# Mutations in a minibinder against a bacterial hydrogenase maturation protease

Target, a bacterial hydrogenase maturation protease: MDVKVIAVGNSFYGDDGVGAAVLDAIRESDSLPGIELIDIHTDALALLDHLEPGRAHIIVDAAQMGLEPGDVVAFRPDEVKLRIRQDNLSVHGFGLPEAFAMARQIGRMPEKVLIVGVEPARIVIDTGLSDVVAAAVPRVVSIIQAEVDPDGG

Starting binder: MKLSEEELYEYFRLLVIYFLEADDSEEMEETYEAMLEIFEEMERASRSDEDGEEIRTARRLLEYAKIAVRQ

In silico complex, binder last:
């Protein structure tokens, strides 16, 4: 119930907009009332401003993980280096692993953080989501719903 | 200056890695001070009135590192 959902990515670059699309889906369906929704775009350092140690956090990120386009994987922060081969944040030299390490150093690392990675089909300016990634959005929402209310079936 | 802004930023990044791996407050503070010194060199090496992305990123990293040093 006390959960923040944080979207990462640039919605002008095709499937890199999947996080924003997930936030829009949550807002439109009213499926997770009272959940705080935050879009940090491509700014991994802004993540540090939004981490609150006493709350659960779910981060949605389009990431090349060596899987099939549209595949969705949920994993913990200590698995980022094993799971993510590349995402928009990592091309700037300061990605999720570095942001989490800094969060630990400044005392802002929450105990409950889940990363929901979506394998992109294409990262191309002005193309919108591919069909396969768009089809993954409801699955991401379902994972978030299960995390917020694990008793729901 | 002997190093370019880009070469200084690379060194700054290595200092950030060392900062993130620091085991005690003395090591952390010393690394933070080194980061500040390199950042000032980066500013001096810059030829623009407007900060580039590397300088903006380095400034933000210093702000977070300062929080860690002062807690």

All structures and binding outcomes described here are computed rather than measured.

Round 1. With M28Q+I67W, the binder is far less likely to bind than the starting design, by the model. Originally M28 grazes target Q105 and I67 rests against target I106. The variant has no reliable pose. Tryptophan may be too bulky at 67, but its effect cannot be separated from that of M28Q.

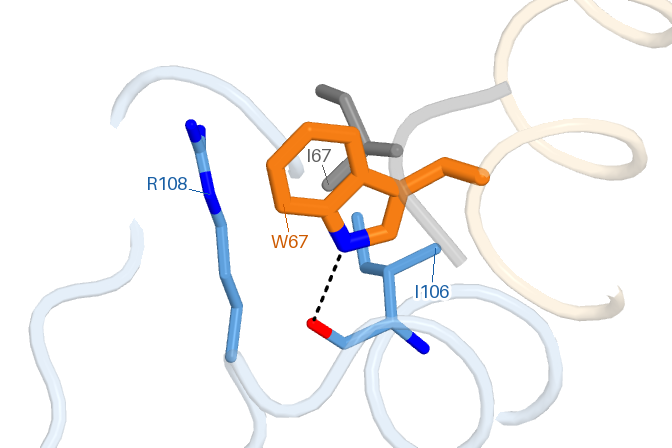
I67W beside target I106 and R108, with the old side chain gray, the new one orange and target residues blue. Dashes in these pictures mark polar contacts in a single prediction; the text goes by what most predictions agree on, which may be fewer bonds.

Round 2. L61I+Y64F is predicted to bind more tightly than the start and becomes the best design so far. On helix 3, I61 keeps leucine's contacts with target L45 and F94. F64 still packs against target L45, L48 and M102, but lacks the hydroxyl that hydrogen-bonded to target D49 and the L45 backbone, suggesting that those bonds are dispensable on this nonpolar patch. Elsewhere, binder Y9 gains a hydrogen bond to the target H92 backbone, while binder V16 and E53 meet target F94 and H92, respectively.

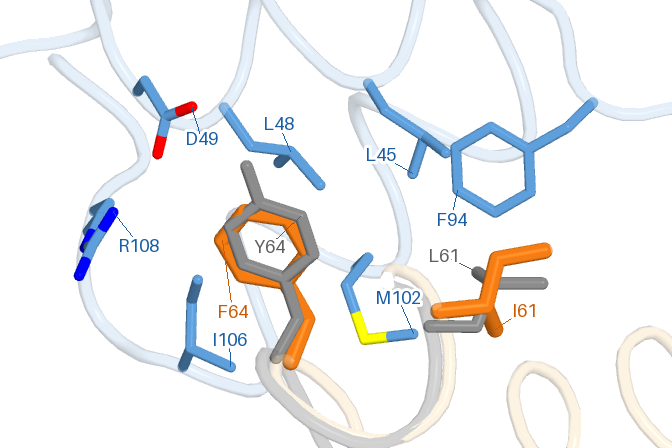
L61I+Y64F with target L45, L48, D49, F94 and M102.

Round 3. I61V+F64D makes binding far less likely, by the model, than for the best design so far. No dependable pose emerges. A plausible cause is the charge placed where F64 covered target L45, L48 and M102, although the smaller valine may also contribute.

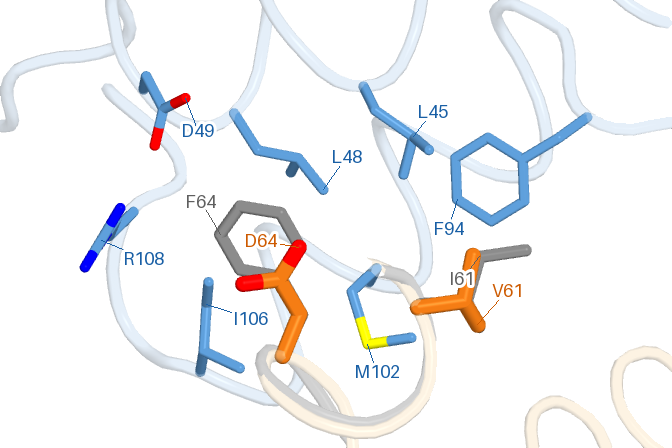
I61V+F64D overlaid on the earlier pose, with target L45, L48, F94 and M102.

Round 4. Predicted affinity is much lower with E53L+R60T. Binder R60 formed a salt bridge with target D43 and lay against L45, whereas the shorter, neutral threonine contacts target L48 and hydrogen-bonds to D49. Binder position 53 leaves target H92. The whole pose shifts, and binder Y9 and R13 engage target D43 instead, apparently without making up the loss.

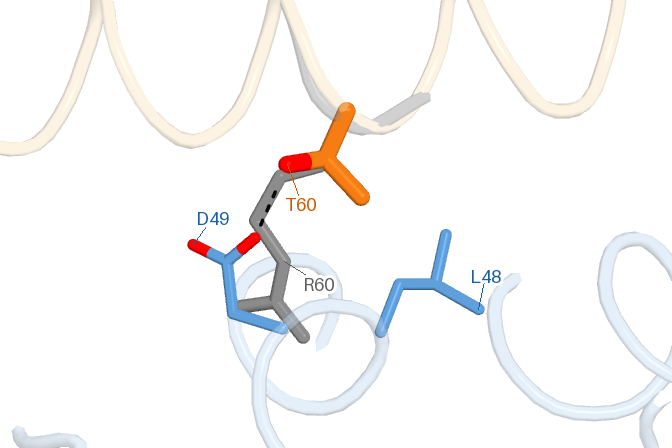
R60T with target L48 and D49, the old binder overlaid on the new pose.

Round 5. The modelled interface deteriorates sharply with E53R+Q71E. The binder's terminal Q71 packed against target I106 and hydrogen-bonded to its backbone, but glutamate makes no lasting contact, perhaps because its side chain cannot donate that bond. Binder R53 only brushes target H92, and binder R13 loses its packing against target G93.

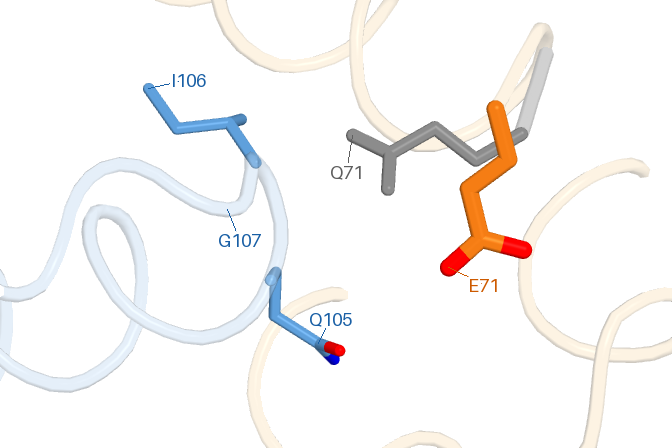
Q71E with target Q105, I106 and G107.

Round 6. V16A+I67V is predicted to bind much more weakly. On helix 1, alanine loses the contact V16 made with target F94, while V67 still reaches target I106. Both mutations trim nonpolar side chains, so less hydrophobic surface is probably buried.

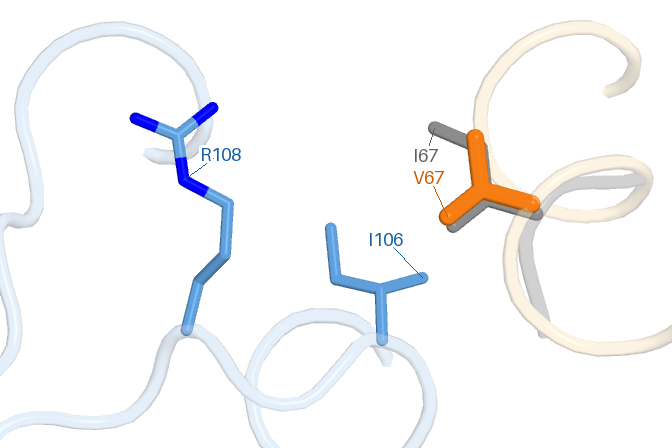
I67V with target I106 and R108.

Round 7. With R13I+I17H the modelled interface improves, and both helix 1 mutations are carried forward. I13 lies against target G93, as arginine did. Where I17 had no stable contact, histidine packs against target E98 and hydrogen-bonds to both E98 and the G93 backbone. Its ring can donate and accept hydrogen bonds, which plausibly suits this polar spot, though neither mutation is tested alone.

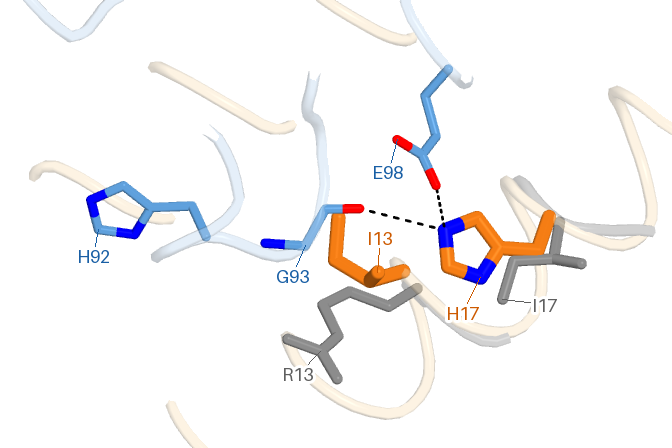
R13I+I17H with target H92, G93 and E98.

Round 8. I13Q+H17Y has lower predicted affinity than the new best design so far. Q13 gives up the packing against target G93 and only skims H92. Y17 keeps none of histidine's contacts, suggesting that the longer side chain puts its polar group in an unsuitable place.

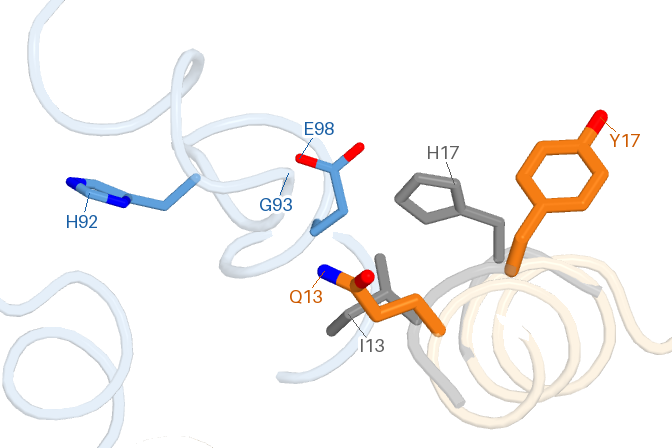
I13Q+H17Y with target H92, G93 and E98.

Round 9. Much weaker binding is predicted for L20I+F64N. I20 retains leucine's contacts with target E98, A101 and M102. The small, polar N64 keeps target L48 but loses L45, M102 and I106, which may account for the decline. Binder I13 and H17 also lose their hold on target G93.

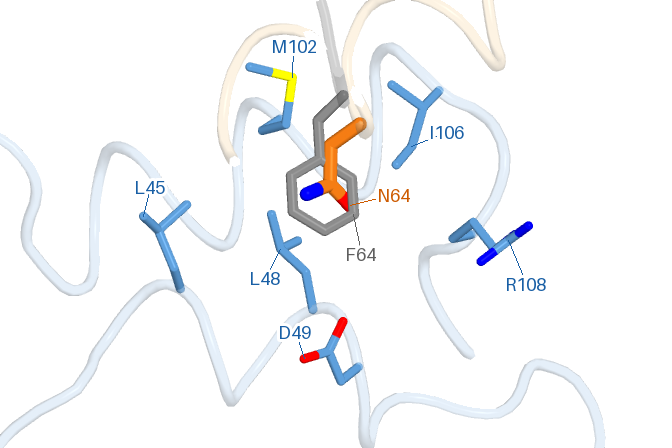
F64N with target L45, L48, M102 and I106.

Round 10. H17E+L20A lowers predicted affinity greatly. Glutamate replaces histidine's hydrogen bonds with a negative charge close to target E98, where repulsion is likely. A20 touches target A101 and forms a backbone hydrogen bond to Q105, but no longer reaches E98 or M102.

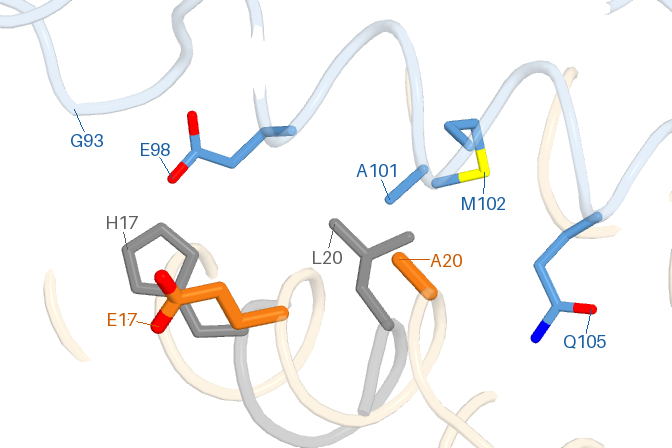
H17E+L20A with target G93, E98, A101, M102 and Q105.

Round 11. L20D+E53R is far less likely to bind, by the model. Aspartate hydrogen-bonds to target Q105 but abandons leucine's packing on E98, A101 and M102, a surface probably ill suited to another acid. R53 makes no persistent contact. Binder V16 loses target F94 and binder H17 loses its hydrogen bonds, although binder Y9 and F12 gain packing against target L45.

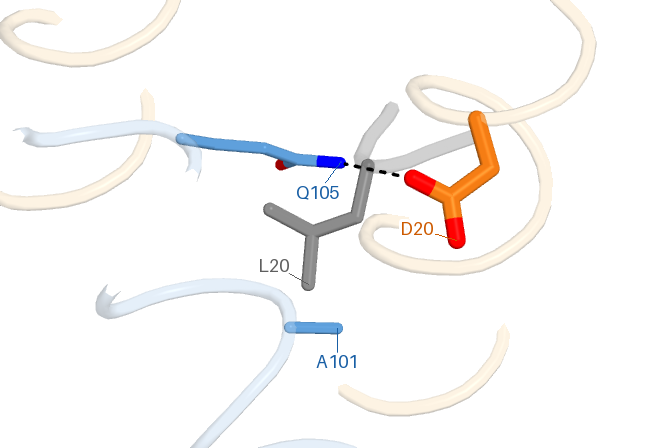
L20D with target A101 and Q105, the old binder overlaid on the new pose.

Round 12. For L20A+T57K, the modelled interface deteriorates markedly. Alanine again falls short of target E98 and M102. K57 packs against target L45, which threonine only grazed, while binder F64 loses that contact. A new salt bridge from binder R60 to target D49 apparently does not compensate.

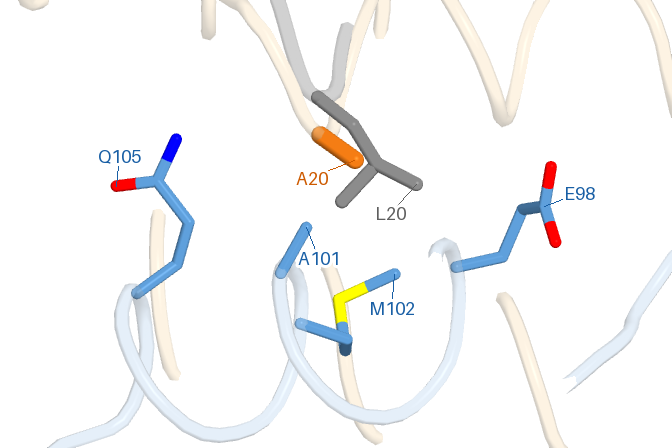
L20A with target E98, A101, M102 and Q105.

Round 13. I13R+L20M is predicted to bind far more weakly. Methionine meets the same target residues as leucine, and the restored R13 only brushes target H92 and G93. The cost may lie elsewhere on helix 1, where V16 loses target F94 and H17 loses its bonds to target G93 and E98.

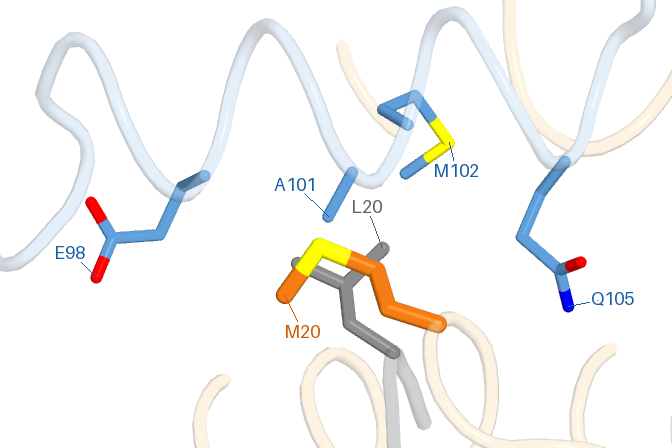
L20M with target E98, A101, M102 and Q105.

Round 14. With L20A+E53M, predicted affinity is much lower. M53 gains packing against target H92, but A20 loses target E98 and M102, and binder F64 and I67 come away from target I106. Every variant containing L20A fares poorly, which points to a need for leucine's bulk without isolating it.

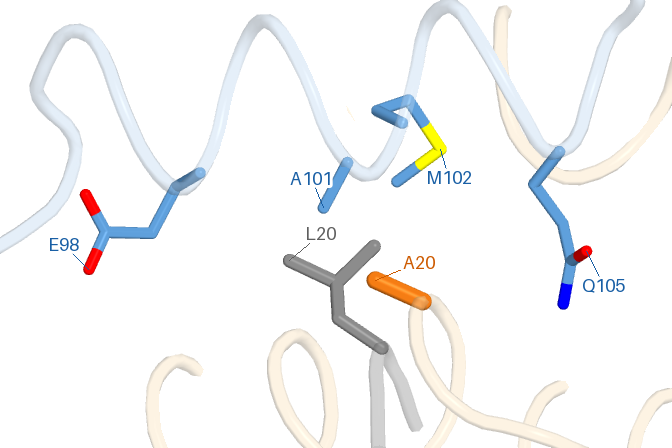
L20A beside target E98, A101, M102 and Q105.

Round 15. By the model, I61V+A65Y is much less likely to bind. Beforehand, I61 sits against target L45 and F94, and A65 just reaches target M102. The variant cannot be placed with confidence, so crowding by tyrosine and looser packing by valine remain conjectures.

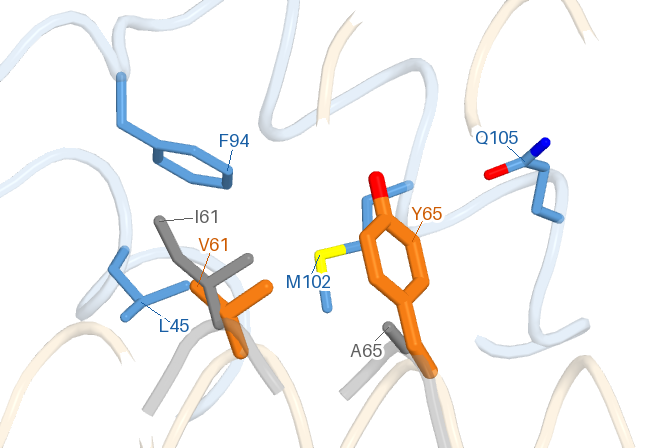
I61V+A65Y with target L45, F94, M102 and Q105.

Round 16. F19V+L20Y leaves binding far less likely, by the model. F19 and L20 both pack against target M102 in the best design so far, whereas the variant finds no convincing pose. Shrinking one side chain while enlarging its neighbor may spoil the fit to this target helix.

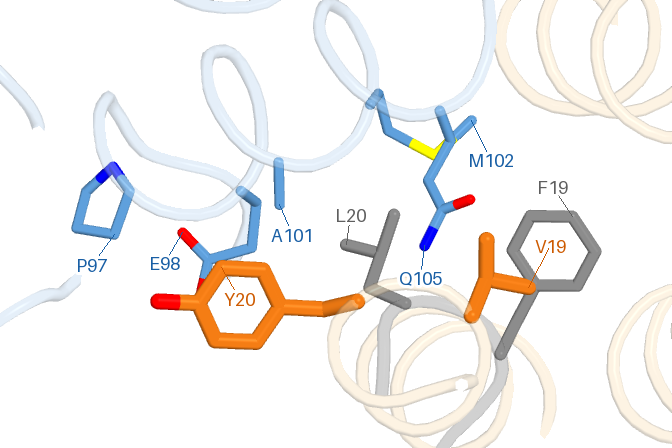
F19V+L20Y with target P97, E98, A101, M102 and Q105.

Round 17. Predicted affinity is essentially unchanged by E26D+A65S, and the pair is not kept. Position 26, on helix 2, has no sustained target contact with either acid, and serine grazes target M102 as alanine did. Such conservative changes outside the main contacts appear to be tolerated.

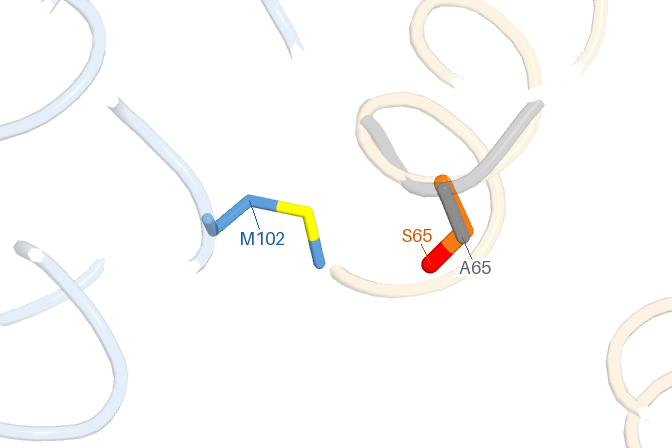
A65S with target M102.

Round 18. The modelled interface deteriorates greatly with T57L+A68Q. L57 gains packing against target L45 and F94, but binder I61 loses target L45, hinting at competition for that surface. Q68 only skims target Q105, where alanine packed. Binder F19 also loses target M102, and binder H17 its bond to target G93.

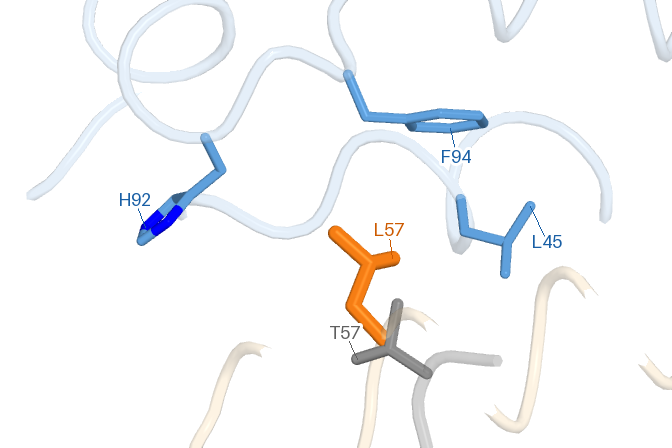
T57L with target L45, H92 and F94.

The best design overall comes from round 7 and carries R13I+I17H+L61I+Y64F. It is predicted to bind much more tightly than the start, with a confidently modelled interface.

Final binder: MKLSEEELYEYFILLVHYFLEADDSEEMEETYEAMLEIFEEMERASRSDEDGEEIRTARRILEFAKIAVRQ

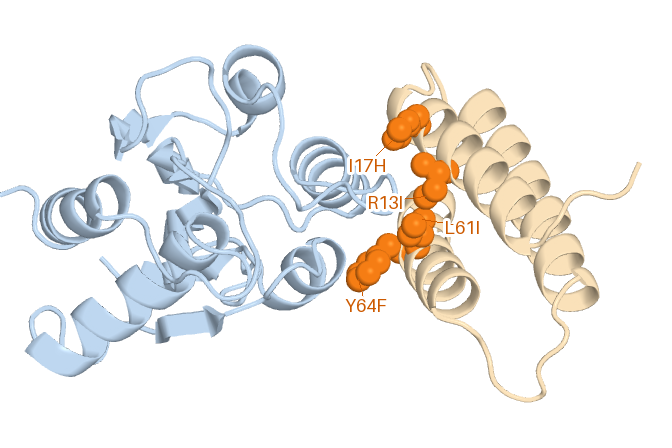
The final complex, with the target pale blue, the binder pale orange and side chains that differ from the start as orange spheres.

The predictions favor a closely fitted nonpolar face on binder helices 1 and 3. On helix 3, I61 covers target L45 and F94, the unsubstituted ring of F64 spans target L45, L48, M102 and I106, and I67 and the small A68 meet target I106 and Q105, respectively. On helix 1, I13 meets target G93, V16 meets target F94, the aromatic F19 meets target M102, and leucine at 20 fits against target E98, A101 and M102.

Around this face, they favor well-placed polar groups: histidine at 17 for target E98 and the G93 backbone, a long positive side chain at 60 for target D43, and Y9 and Q71 for hydrogen bonds to the target backbone at H92 and Q105. Since mutations come in pairs, these individual preferences are inferences. The predictions disfavor acids at binder positions 17, 20, 64 and 71, smaller side chains in the nonpolar face, large aromatics at 20, 65 and 67, and new contacts that displace existing ones.